The target is the rRNA maturation RNase YbeY from the Parcubacteria group.

Target sequence: MSVGRRQAAKKNEQRTRKFEKLAQEILRMRGRRRTHVHVFLVGNQMLRDMKRKFLKKDARVVDVLAFEEPKNFPHPEEKEKCIGELYLNAAVVRKEPQHAVSLFIHGLLHLLGYRHGRPGDARVMTRQEGRLARTVFASRRMRPVIRAITER

Starting nanobody, numbered sequentially along the chain: QVQLVESGGGLVQAGGSLRLSCAVSGRISPADVIGWFRQAPGKEREFVATIRWFDGSTLYADSVKGRFTISRDTAKNMVFLQMNSLKIEDTALYYCAVIQYYDDDDAGYADAYLYWGQGTQVTVSS

A model of the two together, with the target as the first chain:
Amino acid sequence: MSVGRRQAAKKNEQRTRKFEKLAQEILRMRGRRRTHVHVFLVGNQMLRDMKRKFLKKDARVVDVLAFEEPKNFPHPEEKEKCIGELYLNAAVVRKEPQHAVSLFIHGLLHLLGYRHGRPGDARVMTRQEGRLARTVFASRRMRPVIRAITER
Amino acid sequence: QVQLVESGGGLVQAGGSLRLSCAVSGRISPADVIGWFRQAPGKEREFVATIRWFDGSTLYADSVKGRFTISRDTAKNMVFLQMNSLKIEDTALYYCAVIQYYDDDDAGYADAYLYWGQGTQVTVSS
Repeated sequence: MSVGRRQAAKKNEQRTRKFEKLAQEILRMRGRRRTHVHVFLVGNQMLRDMKRKFLKKDARVVDVLAFEEPKNFPHPEEKEKCIGELYLNAAVVRKEPQHAVSLFIHGLLHLLGYRHGRPGDARVMTRQEGRLARTVFASRRMRPVIRAITER
Repeated sequence: QVQLVESGGGLVQAGGSLRLSCAVSGRISPADVIGWFRQAPGKEREFVATIRWFDGSTLYADSVKGRFTISRDTAKNMVFLQMNSLKIEDTALYYCAVIQYYDDDDAGYADAYLYWGQGTQVTVSS
């Protein structure tokens, strides 16, 4: 029993790093070289509680949450900028890793495209999401990273 | 990467109080859960208390419920353990630890935590 928890924790940490590497490749492809995003794999109840608290909504299953970094005065001397945080349902990542990559792309595109949640952007986001997904899944550069997420 | 440094341990008489601090450096996520664990000589590491970063939700071991209070200061990235009505059996090395990837079932299990401080000794005398 306790052996299983430690190995699961290590596996989740490895998966998190793989998603963050995928994020860096996508950000680089989109010309955002001095930015980063933090990725977290969390349980469904934590996601439900976060959605309830921060978005004032409830759902039985929460697949992904994306939170933009608040607009603060940036440090001009520091070139590193976090654009936000993505929280993925750990069970979805484990059980449906290809679907988890799609959810991740959706969340990342949200962080890139929906600053302050502009109301008319849903149709643009849907088209860009599909385009980005096709590019990511077809990329020779990203294939080893995606395989590392989806096969182990 | 997260680093944890505990402080506030010491020698105290039974019935007394101590407050432990855990300074967390690096990025803390709203989804992080920070916990206190303890290990007495010859015993396994034991769950004491946890706190969820984003909402302050807490969990306590039955043996400390009502006597210990875990809290956090989000502005200073600190976690505290207020220990009241201390007993000789509370003597242990106390560790602060964090789960970066919280699962609801894992918060009370030491082997789910990958990042640990070095510990601060609490000794309760009669």

All structures here are modelled, so read every effect on binding as a prediction rather than a measurement.

## Round 1: R52Y

The binder's Arg52, in CDR2, lies against the target's Met46 and Asp49 and forms a salt bridge with the latter. What happens with a neutral, aromatic tyrosine in its place?

Result: Computed binding goes down sharply, and the starting design remains the baseline. The model cannot place the variant on the target with confidence. The likely cost is the salt bridge, since tyrosine has no positive charge to offer Asp49.

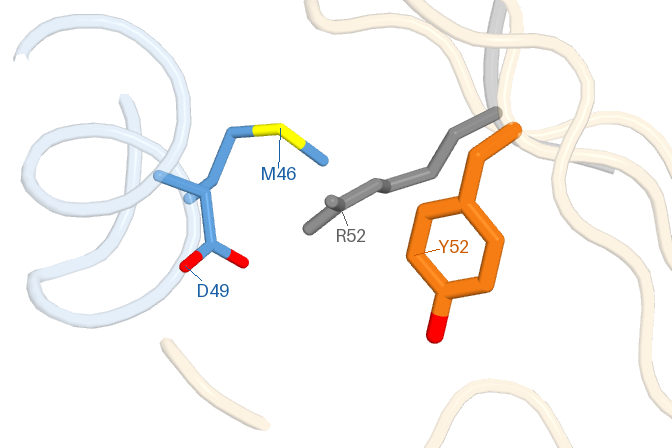
R52Y beside target Met46 and Asp49, with the old side chain in gray, the new one in orange and target residues in blue. Each close-up shows one of several predicted models, with close polar atoms joined by dashes; the discussion ignores those that don't recur across predictions.

## Round 2: D106N

In CDR3, the binder's Asp106 makes a salt bridge with target Arg5. How does asparagine, similar in shape but uncharged, compare?

Result: Predicted affinity holds about steady, and the swap is not kept. Asn106 rests against Arg5 and hydrogen bonds to it, which probably makes up for the missing charge pair.

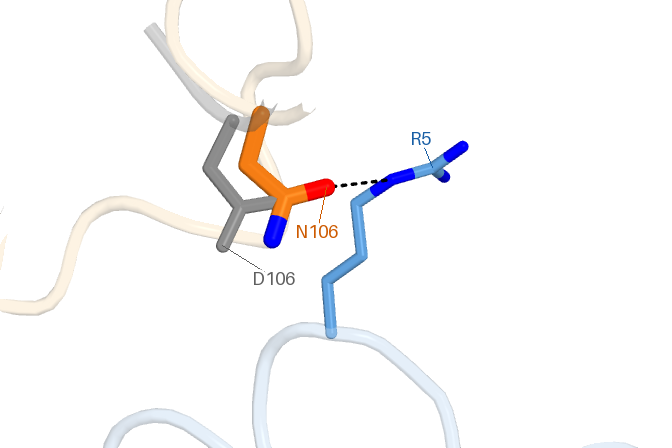
D106N next to target Arg5.

## Round 3: F54S

The binder's Phe54, in CDR2, touches five residues on a target helix: Met46, Asp49, Met50, Lys53 and the target's own Phe54. What does a small, polar serine do here?

Result: The variant is far less likely to bind, by the model, so the baseline stands. No reliable bound arrangement emerges. Serine is presumably too short and too polar to cover the methionines and aromatic ring on this face of the helix.

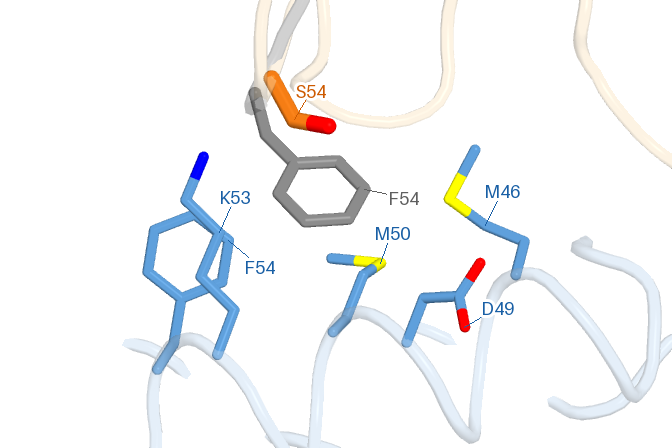
F54S among target Met46, Asp49, Met50, Lys53 and Phe54.

## Round 4: Y109Q

Tyr109, in the binder's CDR3, leans on target Arg5. What if its ring gives way to a flexible, polar glutamine?

Result: The design scores about level with the baseline, and Tyr109 stays. Gln109 also lies against Arg5, suggesting that this contact does not require an aromatic ring.

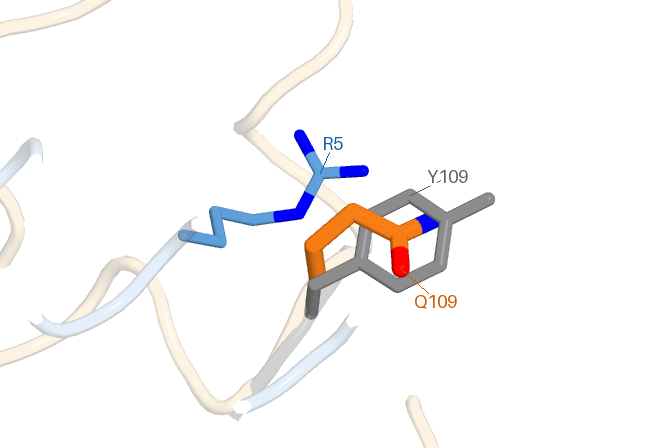
Y109Q alongside target Arg5.

## Round 5: Y109E

The target arginine that binder Tyr109 touches, Arg5, is positively charged. How does a negatively charged glutamate fare at position 109?

Result: Computed binding is essentially unchanged, and so the swap is set aside. Glu109 touches Arg5 without forming a salt bridge, while the binder's Asp111 loses its contact with that arginine. Placing opposite charges near each other does not guarantee that they pair.

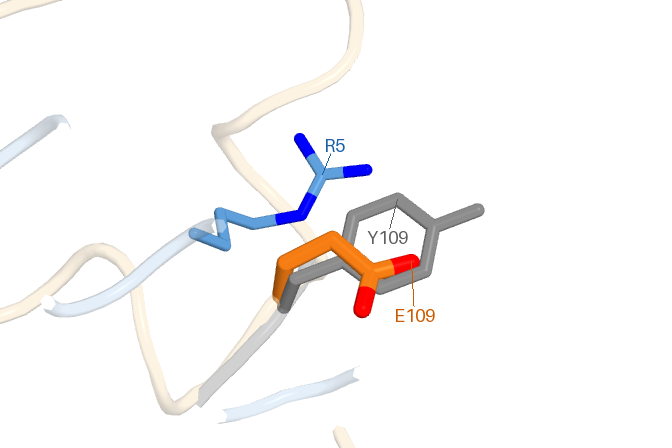
Y109E with target Arg5.

## Round 6: A107Y

The binder's Ala107, in CDR3, has no consistent contact with the target. What comes of putting a much larger tyrosine there?

Result: Predicted affinity increases, and A107Y joins the baseline. Tyr107 itself only grazes target Met46, but its neighbors gain contacts. Binder Tyr102 adds a backbone-to-backbone hydrogen bond with target Leu41 and settles against Val42, and binder Asp103 forms a salt bridge with target Arg94. Binder Asp55, meanwhile, loses touch with target Lys53. The benefit seems indirect, perhaps because the tyrosine helps seat CDR3 along the target's strand.

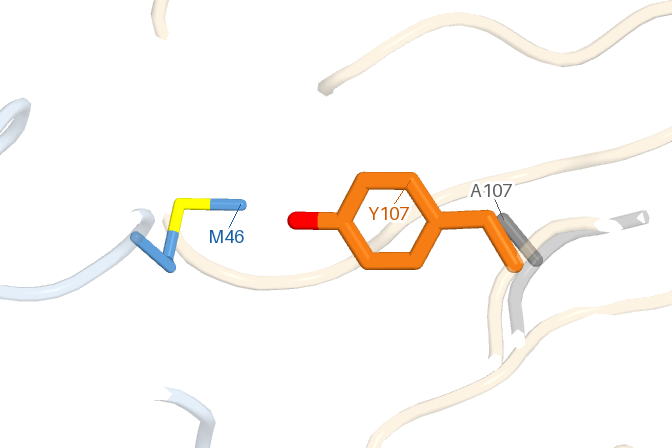
A107Y near target Met46.

## Round 7: F54L

Back in CDR2, the binder's Phe54 still covers target Met46, Asp49, Met50, Lys53 and Phe54. How does leucine, a somewhat smaller nonpolar side chain, compare with the ring?

Result: This design is expected to be a stronger binder, so F54L is carried forward with A107Y. Leu54 keeps all five partners and adds a backbone hydrogen bond to target Lys53. Elsewhere, binder Asp55 comes near the like-charged target Asp49, and binder Asp104 stops resting against target Gln45. Taken with the serine result, this suggests that the site needs hydrophobic bulk but not aromaticity.

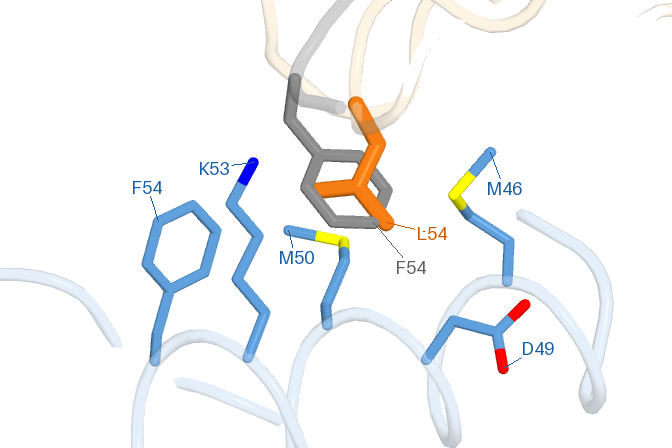
F54L among target Met46, Asp49, Met50, Lys53 and Phe54.

## Round 8: D111H

Asp111, in the binder's CDR3, now sits against target Arg5 and Arg6. What is the effect of trading its carboxylate for a histidine ring?

Result: Predicted affinity decreases steeply, and Asp111 is retained. The model finds no convincing placement for the variant. A small acid plausibly suits the two arginines, even without a salt bridge, better than a bulkier and mostly neutral histidine does.

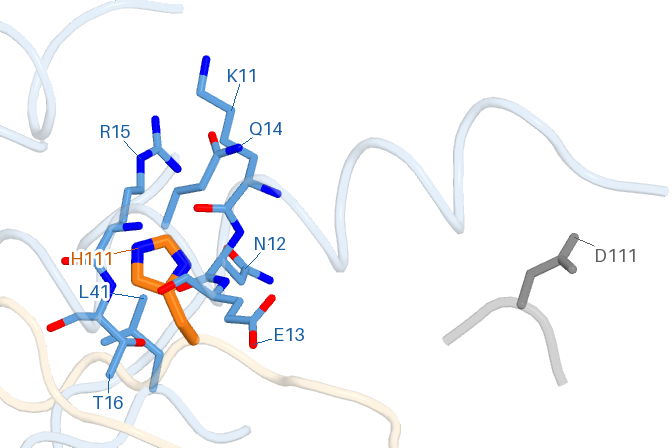
D111H laid onto the earlier design's pose, with target Lys11 through Thr16 and Leu41 drawn.

## Round 9: I99L

Ile99 lies near the start of the binder's CDR3 and makes no lasting contact with the target. Leucine has the same atoms but branches one carbon farther from the backbone. Does the difference matter?

Result: Computed binding goes up, and I99L enters the baseline alongside A107Y and F54L. Leu99 has no steady partner on the target either, so the contacts do not explain the gain. An effect on the shape of the loop is one possibility.

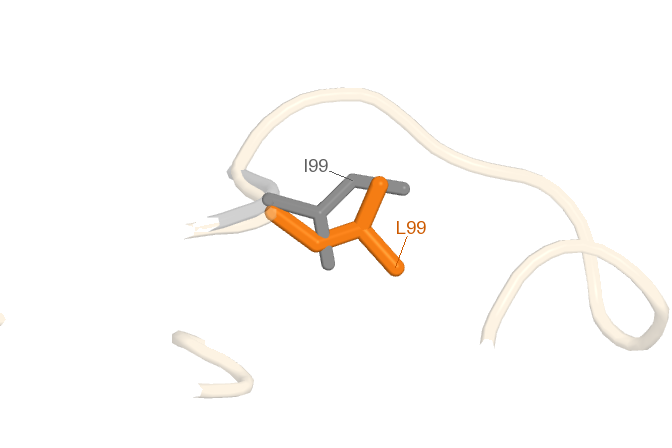
I99L, with no target residue close enough to be drawn.

## Round 10: Y102D

The binder's Tyr102, in CDR3, shares backbone hydrogen bonds with target Leu41 and Gly43 and nestles against Val42, Gly43 and Met46. What happens when its side chain becomes an aspartate?

Result: The variant scores far below the baseline and is dropped. Asp102 gives up all those contacts for a salt bridge with target Arg5. Binder Asp104 also pairs with Arg5, leaving target Gly43 and Asn44, while binder Tyr101 and Asp106 gain backbone hydrogen bonds to target Asn12 and Arg5, respectively. The ring probably holds the loop where its backbone can meet the target's strand, and the new polar contacts appear to be a poor substitute.

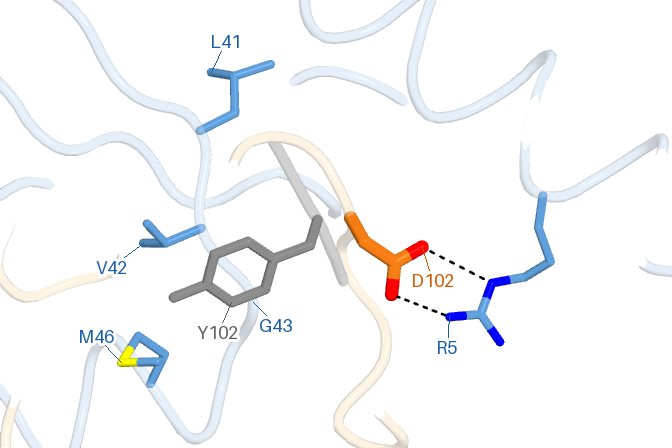
Y102D with target Arg5, Leu41, Val42, Gly43 and Met46.

## Round 11: Y109W

Binder Tyr109 continues to rest on target Arg5. How does the position respond to tryptophan's double ring?

Result: By the model, this design is much less likely to bind, and Tyr109 stays. There is no trustworthy complex to inspect. Since glutamine and glutamate are tolerated on the starting design, the trouble may be tryptophan's rigid bulk more than the loss of tyrosine.

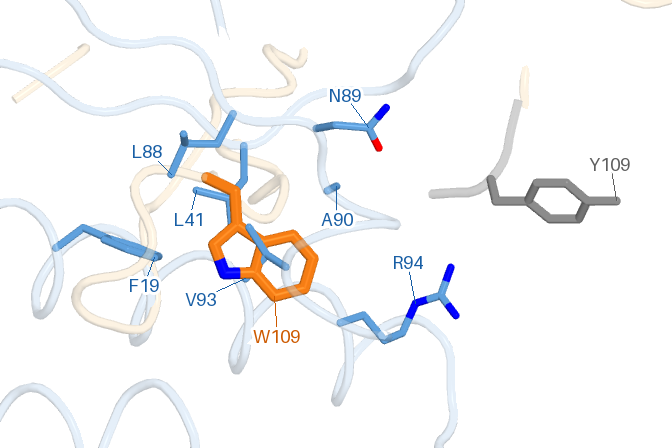
Y109W laid onto the earlier design's pose, with target Phe19, Leu41, Leu88, Asn89, Ala90, Val93 and Arg94 drawn.

## Round 12: D104F

In CDR3, the binder's Asp104 touches target Gly43 and Asn44 and hydrogen bonds to the backbone of Asn44 and Gln45, where a helix begins. What does a phenylalanine do in this spot?

Result: Computed binding goes down, so the baseline keeps Asp104. Phe104 loses those contacts and only brushes target Arg5. Binder Asp105 steps in at target Gly43 and Gln45, and binder Asp103 bonds to target Asn12, but binder Asp111 and Ala112 come away from Arg5. The first turn of a helix exposes backbone NH groups, which likely explains the preference for a carboxylate over a nonpolar ring.

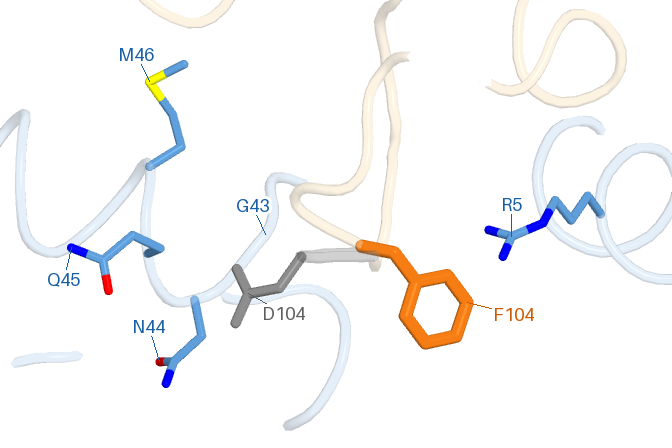
D104F with target Arg5, Gly43, Asn44, Gln45 and Met46.

## Round 13: A31V

Ala31, in the binder's CDR1, meets target Met46 and Tyr87. What changes with the larger, branched valine?

Result: Predicted affinity is about the same, and the swap is not adopted. Val31 keeps both partners and also reaches target Phe40, Val42 and Met50, while CDR3 picks up contacts with target Ala90, Gln45 and Arg5. However, binder Ser29 loses its hydrogen bond to target Tyr87, and binder Leu54 lets go of target Asp49 and Met50. The gains and losses appear to cancel.

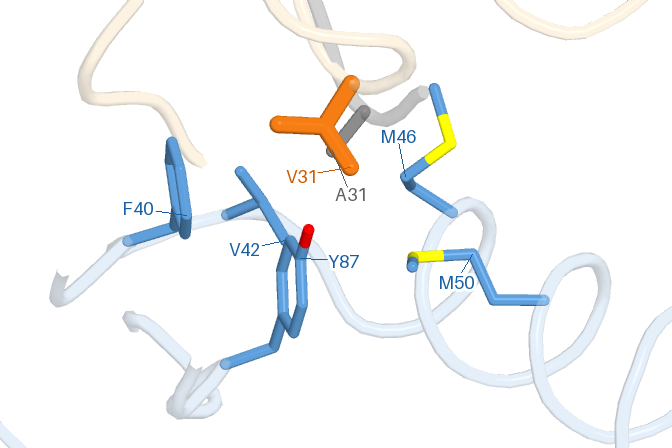
A31V among target Phe40, Val42, Met46, Met50 and Tyr87.

## Round 14: R52Y on the current baseline

The binder's Arg52 still touches target Met46 and forms its salt bridge with Asp49. How does tyrosine fare now that A107Y, F54L and I99L are in place?

Result: The variant is expected to be a weaker binder, though the drop is smaller than in round 1, and Arg52 stays. Tyr52 holds on to Met46 but loses Asp49, and binder Tyr102 no longer presses against target Gly43. Binder Asp55 is no longer close to the like-charged Asp49, but that relief is apparently not enough. Both attempts point to the value of the salt bridge.

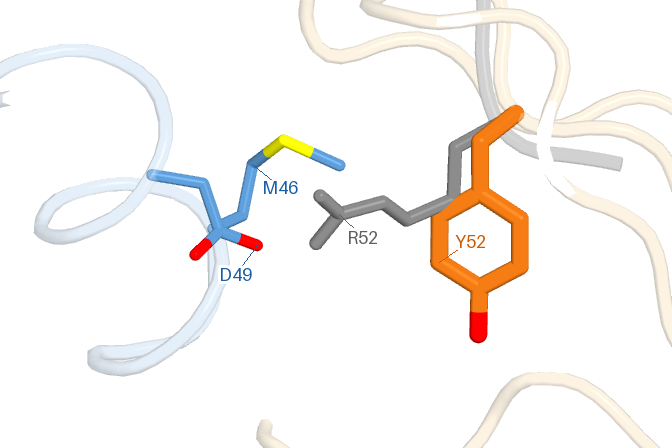
R52Y next to target Met46 and Asp49.

## Round 15: Y113K

The binder's Tyr113, late in CDR3, makes only glancing contact with target Arg6. What follows from a swap to lysine?

Result: Computed binding goes down by a wide margin, and the swap is discarded. The model settles on no dependable binding position, and so light a contact does not explain so large a loss. The tyrosine may support the loop's fold, or a positive charge may be unwelcome beside this arginine-rich target helix.

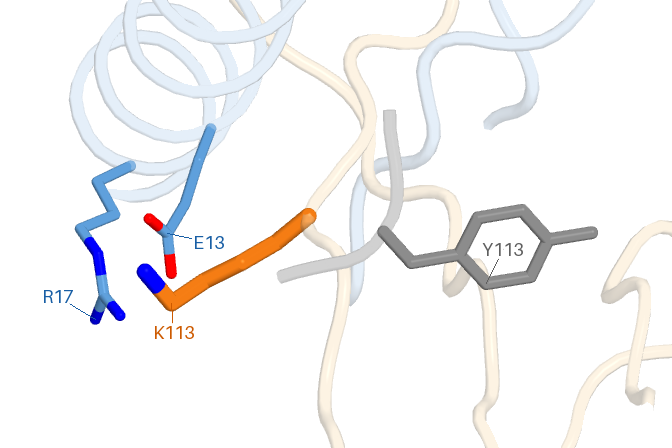
Y113K laid onto the earlier design's pose, with target Glu13 and Arg17 drawn.

## Round 16: Y109F

Binder Tyr109, lying against target Arg5, differs from phenylalanine only by a hydroxyl group. What happens without it?

Result: The design scores roughly even with the baseline, which keeps its tyrosine. Phe109 maintains the Arg5 contact, so the hydroxyl seems dispensable. Of the replacements tried here, only the largest, tryptophan, lowers predicted affinity, which is consistent with a size limit.

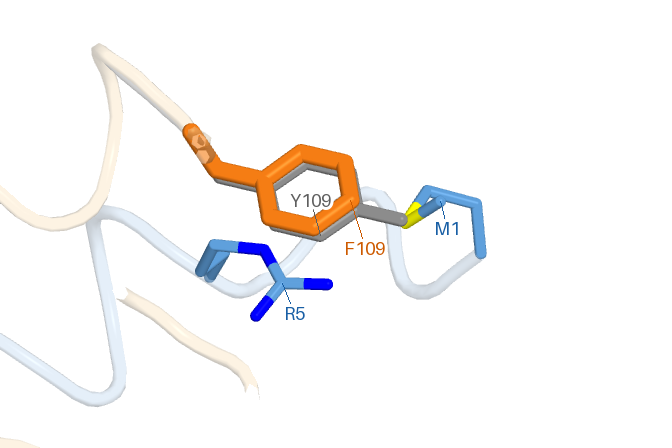
Y109F with target Met1 and Arg5.

## Round 17: S29E

In CDR1, the binder's Ser29 sits against target Phe40 and hydrogen bonds to Tyr87. How does a longer, negatively charged glutamate compare?

Result: Predicted affinity decreases, and Ser29 is retained. Glu29 still touches Phe40, but it loses the hydrogen bond and lands near target Glu85. Binder Tyr102 and Ala112 also lose their packing against target Gly43 and Arg5, respectively. Repulsion between the two glutamates, on top of the lost bond, is the likely cause.

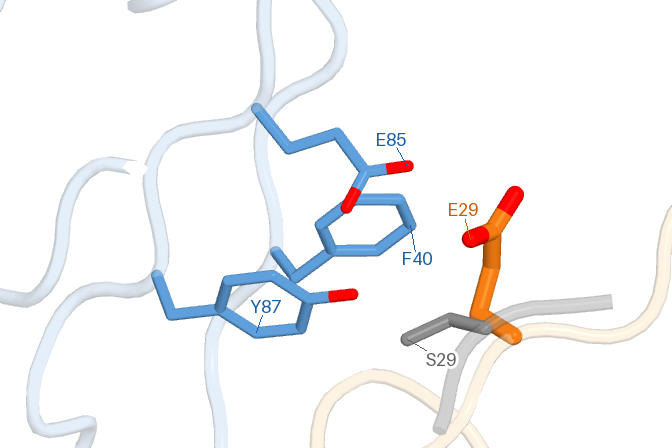
S29E with target Phe40, Glu85 and Tyr87.

## The best design

The best design carries F54L + I99L + A107Y, and its predicted affinity is far above that of the starting nanobody. The model is confident in its interface.

Final sequence: QVQLVESGGGLVQAGGSLRLSCAVSGRISPADVIGWFRQAPGKEREFVATIRWLDGSTLYADSVKGRFTISRDTAKNMVFLQMNSLKIEDTALYYCAVLQYYDDDDYGYADAYLYWGQGTQVTVSS

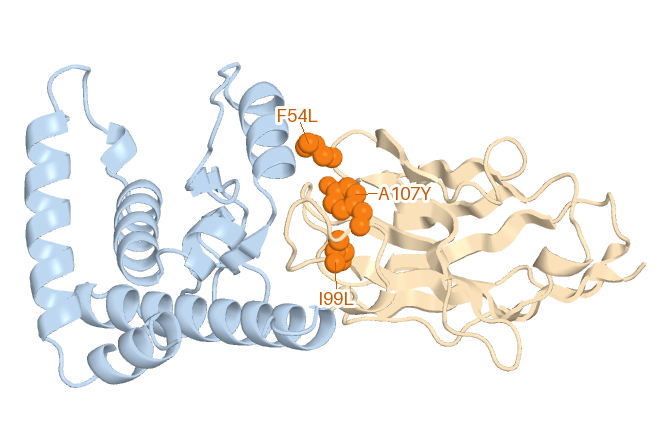
The whole final complex, with the target in pale blue, the binder in pale orange and the side chains of F54L + I99L + A107Y as orange spheres.

## What this target wants from a binder

The predictions favor hydrophobic cover around target Met46, with specific polar contacts at its edges. In the binder's CDR2, that means a sizeable nonpolar side chain at 54, where leucine does best of those tried, and an arginine at 52 to pair with target Asp49. In CDR3, it means Tyr102 lying along target Leu41 to Gly43, Asp104 accepting hydrogen bonds from the start of the adjoining helix, and Asp111 beside target Arg5 and Arg6. In CDR1, a small hydrogen-bonding serine at 29 suits target Tyr87.

The models also favor Leu99, Tyr107 and Tyr113 in the binder, although these have little or no contact with the target, perhaps because they shape CDR3. There is more freedom at binder position 31, which takes alanine or valine, at 106, which takes aspartate or asparagine, and at 109, which takes tyrosine, phenylalanine, glutamine or glutamate.

The binder swaps to avoid, by these predictions, are an acid at 29 near target Glu85, tyrosine at 52, a small polar residue at 54 or 102, a ring in place of the aspartate at 104 or 111, tryptophan at 109 and lysine at 113.